# Mutating a nanobody against a Swt1-like HEPN domain-containing protein

The target is a Swt1-like HEPN domain-containing protein from Fictibacillus, possibly one domain of it: MQEQIRHMKNAYAQLYEIENTLRLIITSTMETKYGANWYNIISIKLLKRRPHKEFINLNFHELITLFRISPELIKIFPINIIKSFPSIYPIRNKIAHCKYLNDDELLKLNNFHLRFINVLSSMQKVKIDRYSIETFGKH

The starting binder is a nanobody of 114 residues: QVQLVETGGGLVQPGGSLRLSCTASGFSRGFFFTTWYRQAPGKQRELVAVISLTGSPKNYTDSVRGRFTISRDNTKNMVYLQMNSLKPEDTAVYYCNVPLNDSWGQGTQVTVSS

Here is the predicted structure of the unmutated complex.
Amino acid sequence: MQEQIRHMKNAYAQLYEIENTLRLIITSTMETKYGANWYNIISIKLLKRRPHKEFINLNFHELITLFRISPELIKIFPINIIKSFPSIYPIRNKIAHCKYLNDDELLKLNNFHLRFINVLSSMQKVKIDRYSIETFGKH
Amino acid sequence: QVQLVETGGGLVQPGGSLRLSCTASGFSRGFFFTTWYRQAPGKQRELVAVISLTGSPKNYTDSVRGRFTISRDNTKNMVYLQMNSLKPEDTAVYYCNVPLNDSWGQGTQVTVSS
């Protein structure tokens, strides 16, 4: 019982970080391009309808849909990472319904979470290298 | 964009230890994983260690595994890199950053030399 509780606390934290990092990425990227009304604009442009709920109320799979259909967002991650998000939907749903994960599910989420933060950290390195090359000669 | 400040670098003998600190302002730190990078002279910036928002999981590049420890104290908005058994090849400027932040700090110089 205490072991299961510790595992589920960790699993929730991993999911929390993934999901809210995605919300930050979406908000930051889309506000930069479309301004404060970005969610209405992209809903009409990409989903062909007005939004039926506020962006902060989108669930996990709806966030991933925005990544898949948006030219600005799909390029942020390697395509194989984007394609792998649906593999954790059952795990996310179990956590959201307060159900225990088995060992395979715990391992899968842990490996996915670690890959997620490593990819973002590596992409940040790549962006820095390109910026440093372009701006280095000015100073 | 988040303003990052790295401290704790210095000159140390091989086998010595240093503790680097990373602090941030202007943005919620409790929401993001944090990564240490380093850039040696004539080399590209490389990932050293990463720590998740809550402190687990952590990961390290192979060359520092077992020698470096990344940790965080979210009550102080601090991330640390404890560097033990330092080698000359660890000589670099060390930086920390958070996801999608384009604004780098000045970094902190670590020099390992006899």

Numbering is sequential along each chain rather than by an antibody scheme. All structures and binding outcomes here are computed predictions, and none is measured.

The site is helical. In one stretch, the target's Ala13, Tyr16, Glu17, Asn20, Leu24 and Ile25 meet the nanobody's binding loops, CDR1, CDR2 and CDR3. A second stretch, including the target's Leu114, Ile117, Leu120, Ser121, Gln124, Lys127 and Ile128, meets both loops and framework. Each step mutates the current lead, the best binder so far, beginning with the starting design.

## Step 1: Phe33Glu

Is the binder with Phe33Glu predicted to be weaker or stronger?

Result: Much weaker, so the lead stays. Phe33 in CDR1 lies against the target's Glu17, Ile117 and Leu120, with a backbone hydrogen bond to Glu17. The variant has no reliable modelled pose, so the cause must be inferred: glutamate would put a negative charge beside both hydrophobic side chains and another acid.

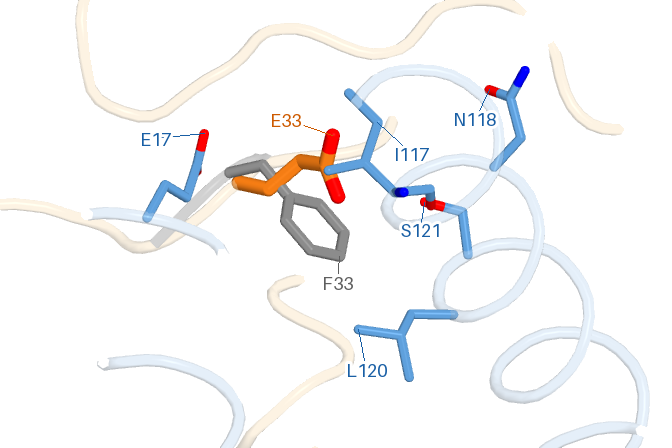
Phe33Glu is overlaid on the earlier pose, with the old side chain gray, the new one orange and target residues, including Glu17, Ile117 and Leu120, blue. These views use one predicted model apiece and draw its polar contacts as dashes; the text follows the consensus of the predictions, so the two can differ.

## Step 2: Ser52Leu

Is the Ser52Leu variant predicted to bind worse than the current lead?

Result: Yes, far worse, and it is dropped. Ser52 in CDR2 only grazes the target's Glu17, His113 and Ile117. With leucine, the binder cannot be placed confidently. Light contact need not mean spare room, and this position may fit only a small residue.

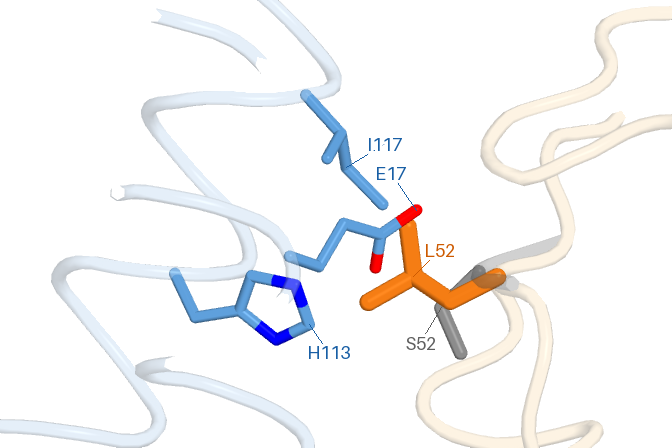
Ser52Leu is overlaid on the earlier pose beside the target's Glu17, His113 and Ile117.

## Step 3: Phe33Tyr and Ser52Lys

Would Phe33Tyr with Ser52Lys be expected to make binding worse or better?

Result: Far worse, and neither is kept. No dependable pose emerges. Tyrosine adds a hydroxyl to a ring that rests on the target's Ile117 and Leu120, while lysine puts length and charge where serine made little contact. Either could be responsible.

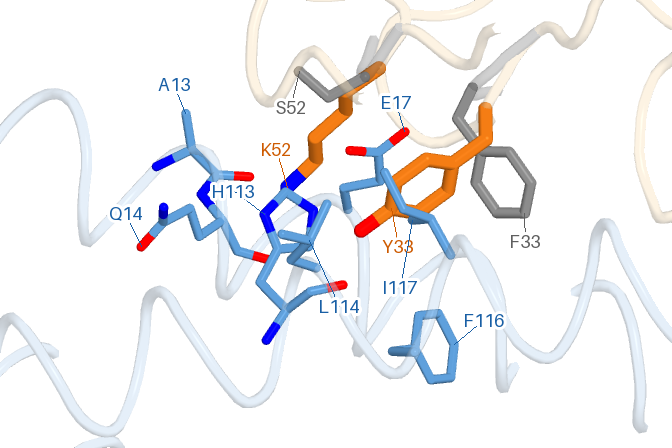
Phe33Tyr and Ser52Lys are overlaid on the earlier pose near the target's Glu17, His113 and Ile117.

## Step 4: Leu53Phe and Leu100Lys

Weaker or stronger in prediction: the binder with Leu53Phe and Leu100Lys?

Result: Much weaker, so the starting design still leads. The binder's Leu53 touches the target's Tyr16 and Glu17, and Leu100 in CDR3 touches the target's Ile25. The variant's placement is uncertain. A ring may crowd CDR2, or a charge may suit the nonpolar Ile25 poorly, but the pair cannot separate these effects.

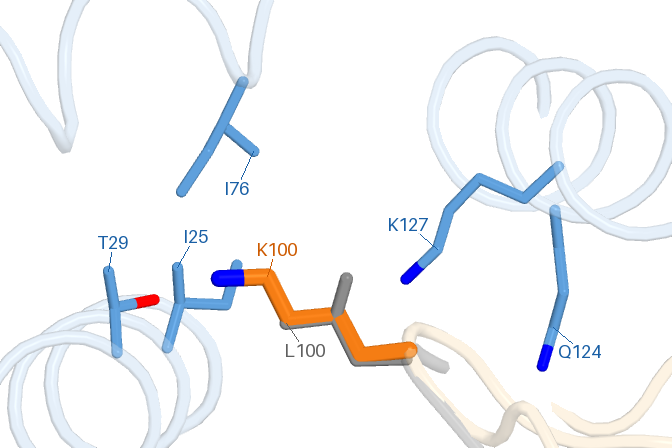
Leu100Lys is overlaid on the earlier pose near the target's Ile25, Gln124 and Lys127.

## Step 5: Asn59Leu and Leu100Met

Is the variant with Asn59Leu and Leu100Met worse in predicted binding than the current lead?

Result: No, it is far better and becomes the lead. In CDR2, Leu59 settles against the target's Leu114 and Asn118, which asparagine only brushed. Met100 keeps the contact with the target's Ile25 and adds Leu24 and Ser28, perhaps because its unbranched chain reaches farther along the helix. The binder's Phe32 also picks up the target's Thr21. This step alone cannot credit either mutation.

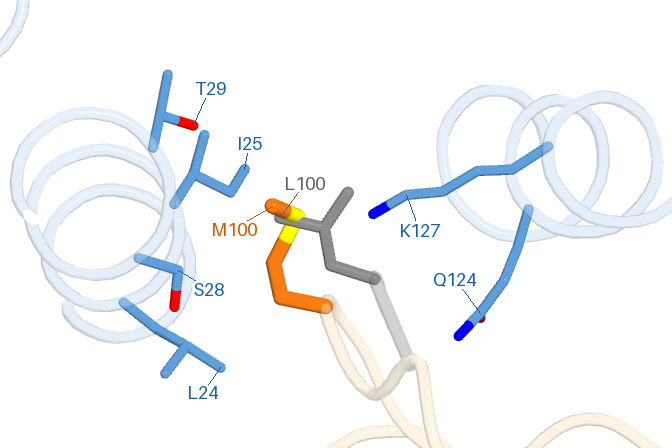
Leu100Met is shown with the target's Leu24, Ile25 and Ser28.

## Step 6: Leu59Asn

Would the reversion Leu59Asn make modelled binding worse or better?

Result: Better, and it is carried forward. Asn59 gives up leucine's contacts with the target's Leu114 and Asn118 and finds no steady partner. The pose shifts: the binder's Phe32 trades the target's Thr21 for Tyr16 and Glu17, while the target's Ser121 gains packing from Phe33 and loses its hydrogen bond with Thr35. These exchanges do not clearly explain the gain.

The lead now differs from the start only by Leu100Met, which isolates methionine as the source of the improvement so far.

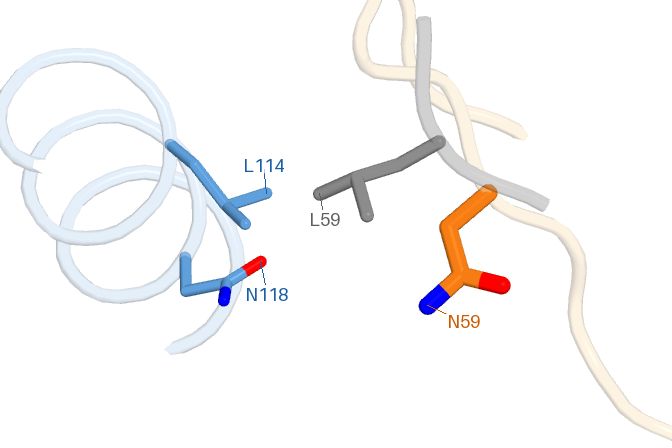
Leu59Asn is shown with the target's Leu114 and Asn118.

## Step 7: Ser56His

Is the binder with Ser56His expected to be weaker or stronger?

Result: Much weaker, so serine stays. Ser56 in CDR2 scarcely reaches the target's His113, and the histidine variant has no trustworthy pose. So marginal a contact does not explain the loss, though a larger residue might disturb the loop's shape.

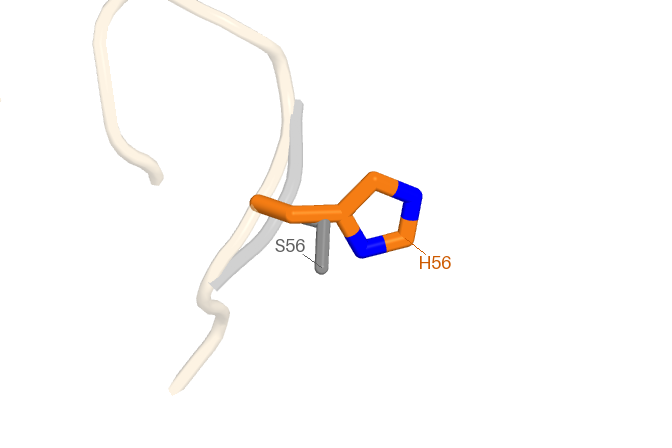
Ser56His is overlaid on the earlier pose, with no target residue close enough to draw.

## Step 8: Pro57Glu

Is the Pro57Glu variant computed to bind worse than the current lead?

Result: Yes, far worse, and it is set aside. Pro57 in CDR2 rests on the target's Leu114 and Ile117, whereas the variant cannot be positioned reliably. Glutamate plausibly costs both proline's backbone restraint and its nonpolar match to this patch.

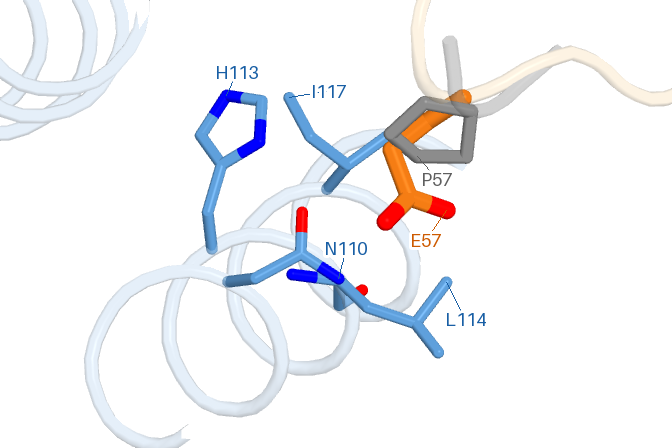
Pro57Glu is overlaid on the earlier pose near the target's His113, Leu114 and Ile117.

## Step 9: Phe32Leu and Asn59Leu

Would Phe32Leu with Asn59Leu make predicted binding worse or better?

Result: Worse, so the lead is unchanged. In CDR1, Phe32 lies against the target's Tyr16, Glu17 and Asn20, but Leu32 meets Thr21 in a shifted pose. Position 59, previously without a steady partner, reaches the target's Tyr131. The binder's Phe33, Tyr37 and Gln44 lose their packing against the target's Ser121, Ile128 and Ser132, respectively. Step 6 makes Leu59 a suspect, and the effect of Leu32 is not isolated.

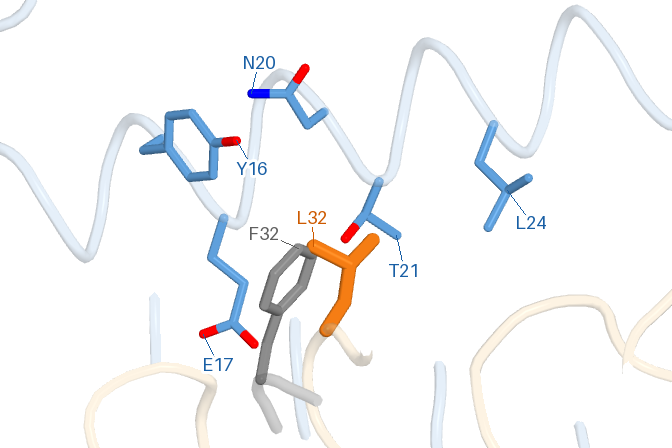
Phe32Leu is shown with the target's Tyr16, Glu17, Asn20 and Thr21.

## Step 10: Thr54Ser and Asp102Asn

Weaker or stronger, as modelled: the binder with Thr54Ser and Asp102Asn?

Result: Much weaker, and both are discarded. Thr54 in CDR2 sits against the target's Ala13, while serine, a methyl group smaller, only skims Ala13 and Asn10. In CDR3, neutral Asn102 loses aspartate's salt bridge to the target's Lys127 and just brushes Ile128. The pose shifts, exchanging several contacts elsewhere. Both mutations look conservative, yet each removes a specific interaction, and either loss could matter.

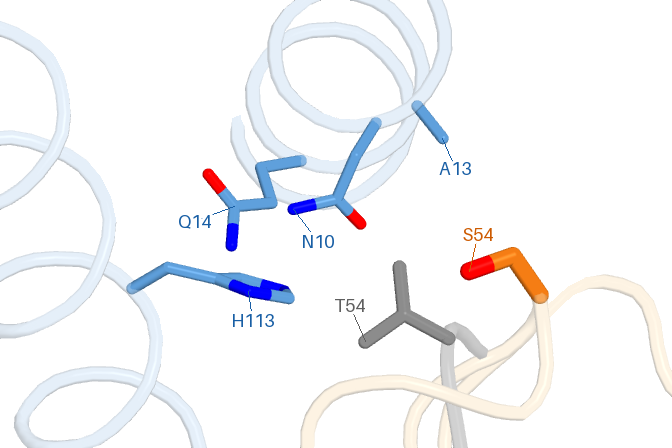
Thr54Ser is shown with the target's Asn10, Ala13 and Gln14.

## Step 11: Ser52Ile

Is the Ser52Ile variant expected to bind worse than the current lead?

Result: Yes, far worse, so Ser52 remains. In this lead the serine fits against the target's Ile117, and isoleucine leaves no convincing pose. Together with leucine and lysine earlier, this suggests that space is too tight for a large side chain, even a hydrophobic one.

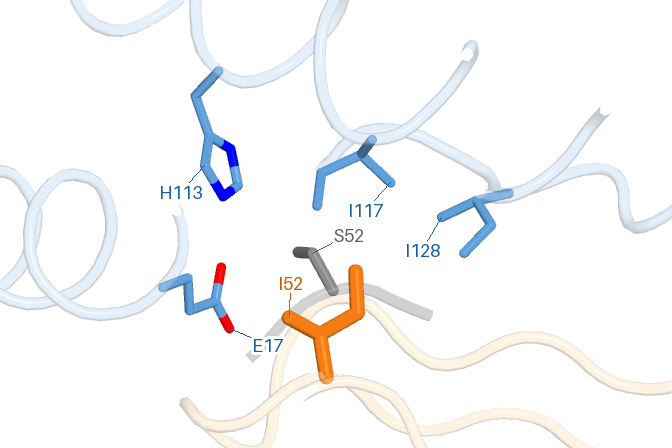
Ser52Ile is overlaid on the earlier pose beside the target's Glu17, His113 and Ile117.

## Step 12: Gly30Ala and Met100Leu

Would Gly30Ala with Met100Leu make computed binding worse or better?

Result: Far worse, and the lead holds. Gly30 in CDR1 grazes the target's Leu24, while alanine has no lasting contact. Leu100 keeps the target's Ile25 but swaps Ser28 for Leu24. Among other gains and losses, the binder's Leu53 and Pro57 lose packing against the target's Glu17 and Ile117, respectively. Undoing the favorable methionine probably contributes, although alanine may also restrict CDR1.

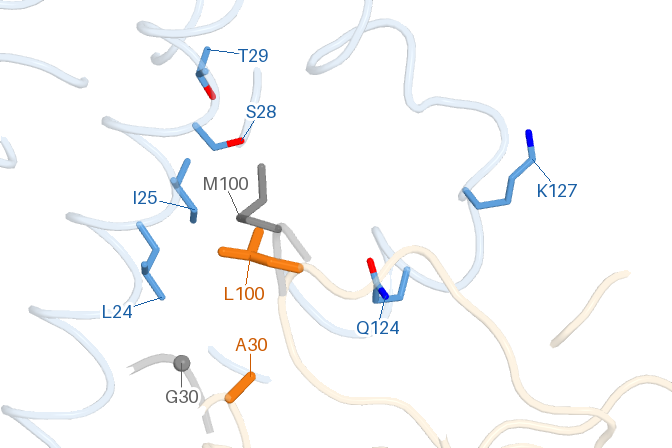
Met100Leu and Gly30Ala are shown with the target's Leu24, Ile25 and Ser28.

## Step 13: Phe32Leu and Pro99Ile

Is the binder with Phe32Leu and Pro99Ile predicted to be weaker or stronger?

Result: Stronger, and both mutations enter the lead. Leu32 keeps phenylalanine's contacts with the target's Tyr16 and Asn20, though not Glu17. In CDR3, Pro99 hardly reaches the target's Gln124, whereas Ile99 presses against both Gln124 and Thr21. Bridging the two helical stretches may explain the gain, but neither mutation is tested alone. Compared with step 9, the same Phe32Leu fares differently with a different partner.

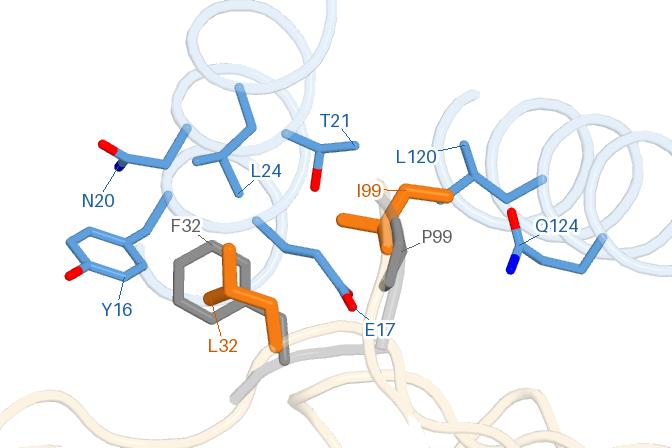
Phe32Leu and Pro99Ile are shown with the target's Tyr16, Asn20, Thr21 and Gln124.

## Step 14: Leu53Ala

Is the Leu53Ala variant predicted to bind worse than the current lead?

Result: Yes, worse, so leucine is retained. Leu53 in CDR2 covers the target's Ala13, Tyr16 and Glu17. Alanine preserves the packing and backbone hydrogen bond with Glu17 but loses the other two partners. The side chain's reach appears to matter, and a new contact between the binder's Met100 and the target's Leu24 does not compensate.

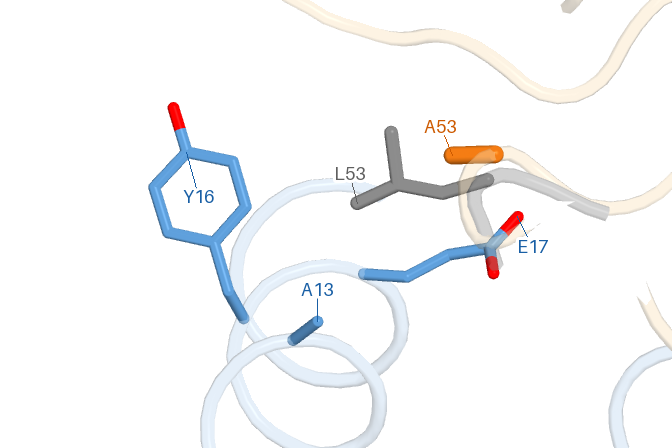
Leu53Ala is shown with the target's Ala13, Tyr16 and Glu17.

## Step 15: Leu53Val and Met100Ser

Would Leu53Val with Met100Ser be expected to make binding worse or better?

Result: Far worse, and neither is adopted. Val53 holds the target's Ala13 and Glu17 but loses Tyr16. Ser100 touches the target's Leu24 in place of Ile25 and Ser28, and the binder's Leu32 gains Glu17. Both replacements are shorter, so lost reach is a likely cause, though their shares are unknown.

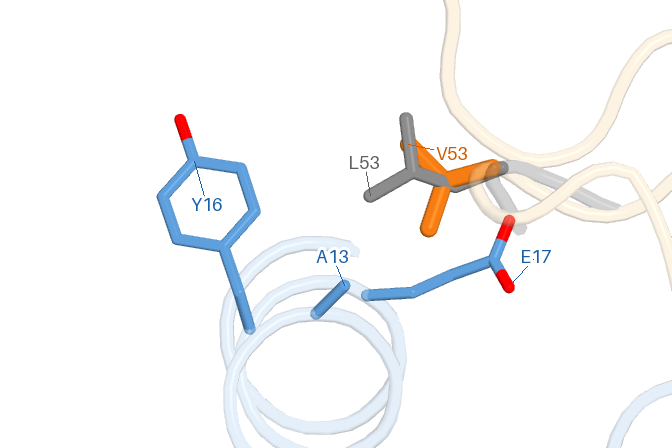
Leu53Val is shown with the target's Ala13, Tyr16 and Glu17.

## What this target wants from a binder

The best design is the lead from step 13, carrying Phe32Leu, Pro99Ile and Leu100Met: QVQLVETGGGLVQPGGSLRLSCTASGFSRGFLFTTWYRQAPGKQRELVAVISLTGSPKNYTDSVRGRFTISRDNTKNMVYLQMNSLKPEDTAVYYCNVIMNDSWGQGTQVTVSS

It is predicted to bind far better than the start, and its interface is modelled with confidence.

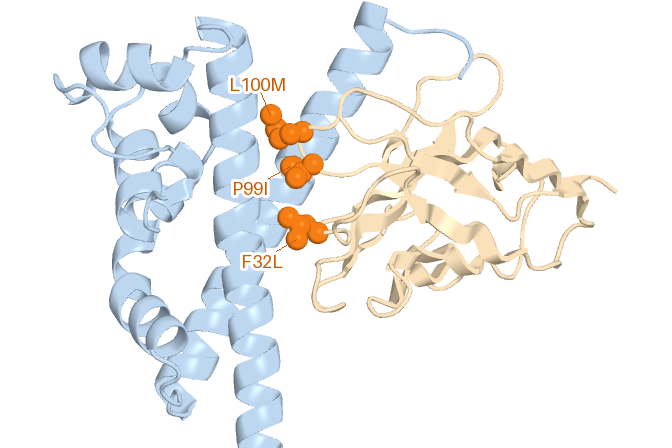
The final complex shows the target in pale blue and the binder in pale orange, with the side chains of Leu32, Ile99 and Met100 as orange spheres.

The predictions favor nonpolar side chains of suitable length across both helical stretches. The clearest gain is a long, flexible methionine at binder position 100, against the target's Ile25 and Ser28. The binder's Leu32 and Ile99 are favored as a pair, the first meeting the target's Tyr16 and Asn20, the second Thr21 and Gln124. Phenylalanine at 33 covers the target's Ile117 and Leu120, leucine at 53 reaches Ala13 and Tyr16, and both make backbone hydrogen bonds to Glu17.

They also favor keeping the binder's small serines at 52 and 56, proline at 57 and asparagine over leucine at 59. The case for Thr54 and for Asp102, with its salt bridge to the target's Lys127, rests on a paired change. The framework's Tyr37, Gln44, Arg45, Leu47 and Trp104 cover the target's Gln124, Ile128 and Ser132, but alternatives there are untested.

For predicted binding, the changes to avoid are glutamate at binder positions 33 and 57, bulk at 52 and 56, and shorter side chains at 53 and 100. As position 59 shows, extra local contact does not by itself make a better design.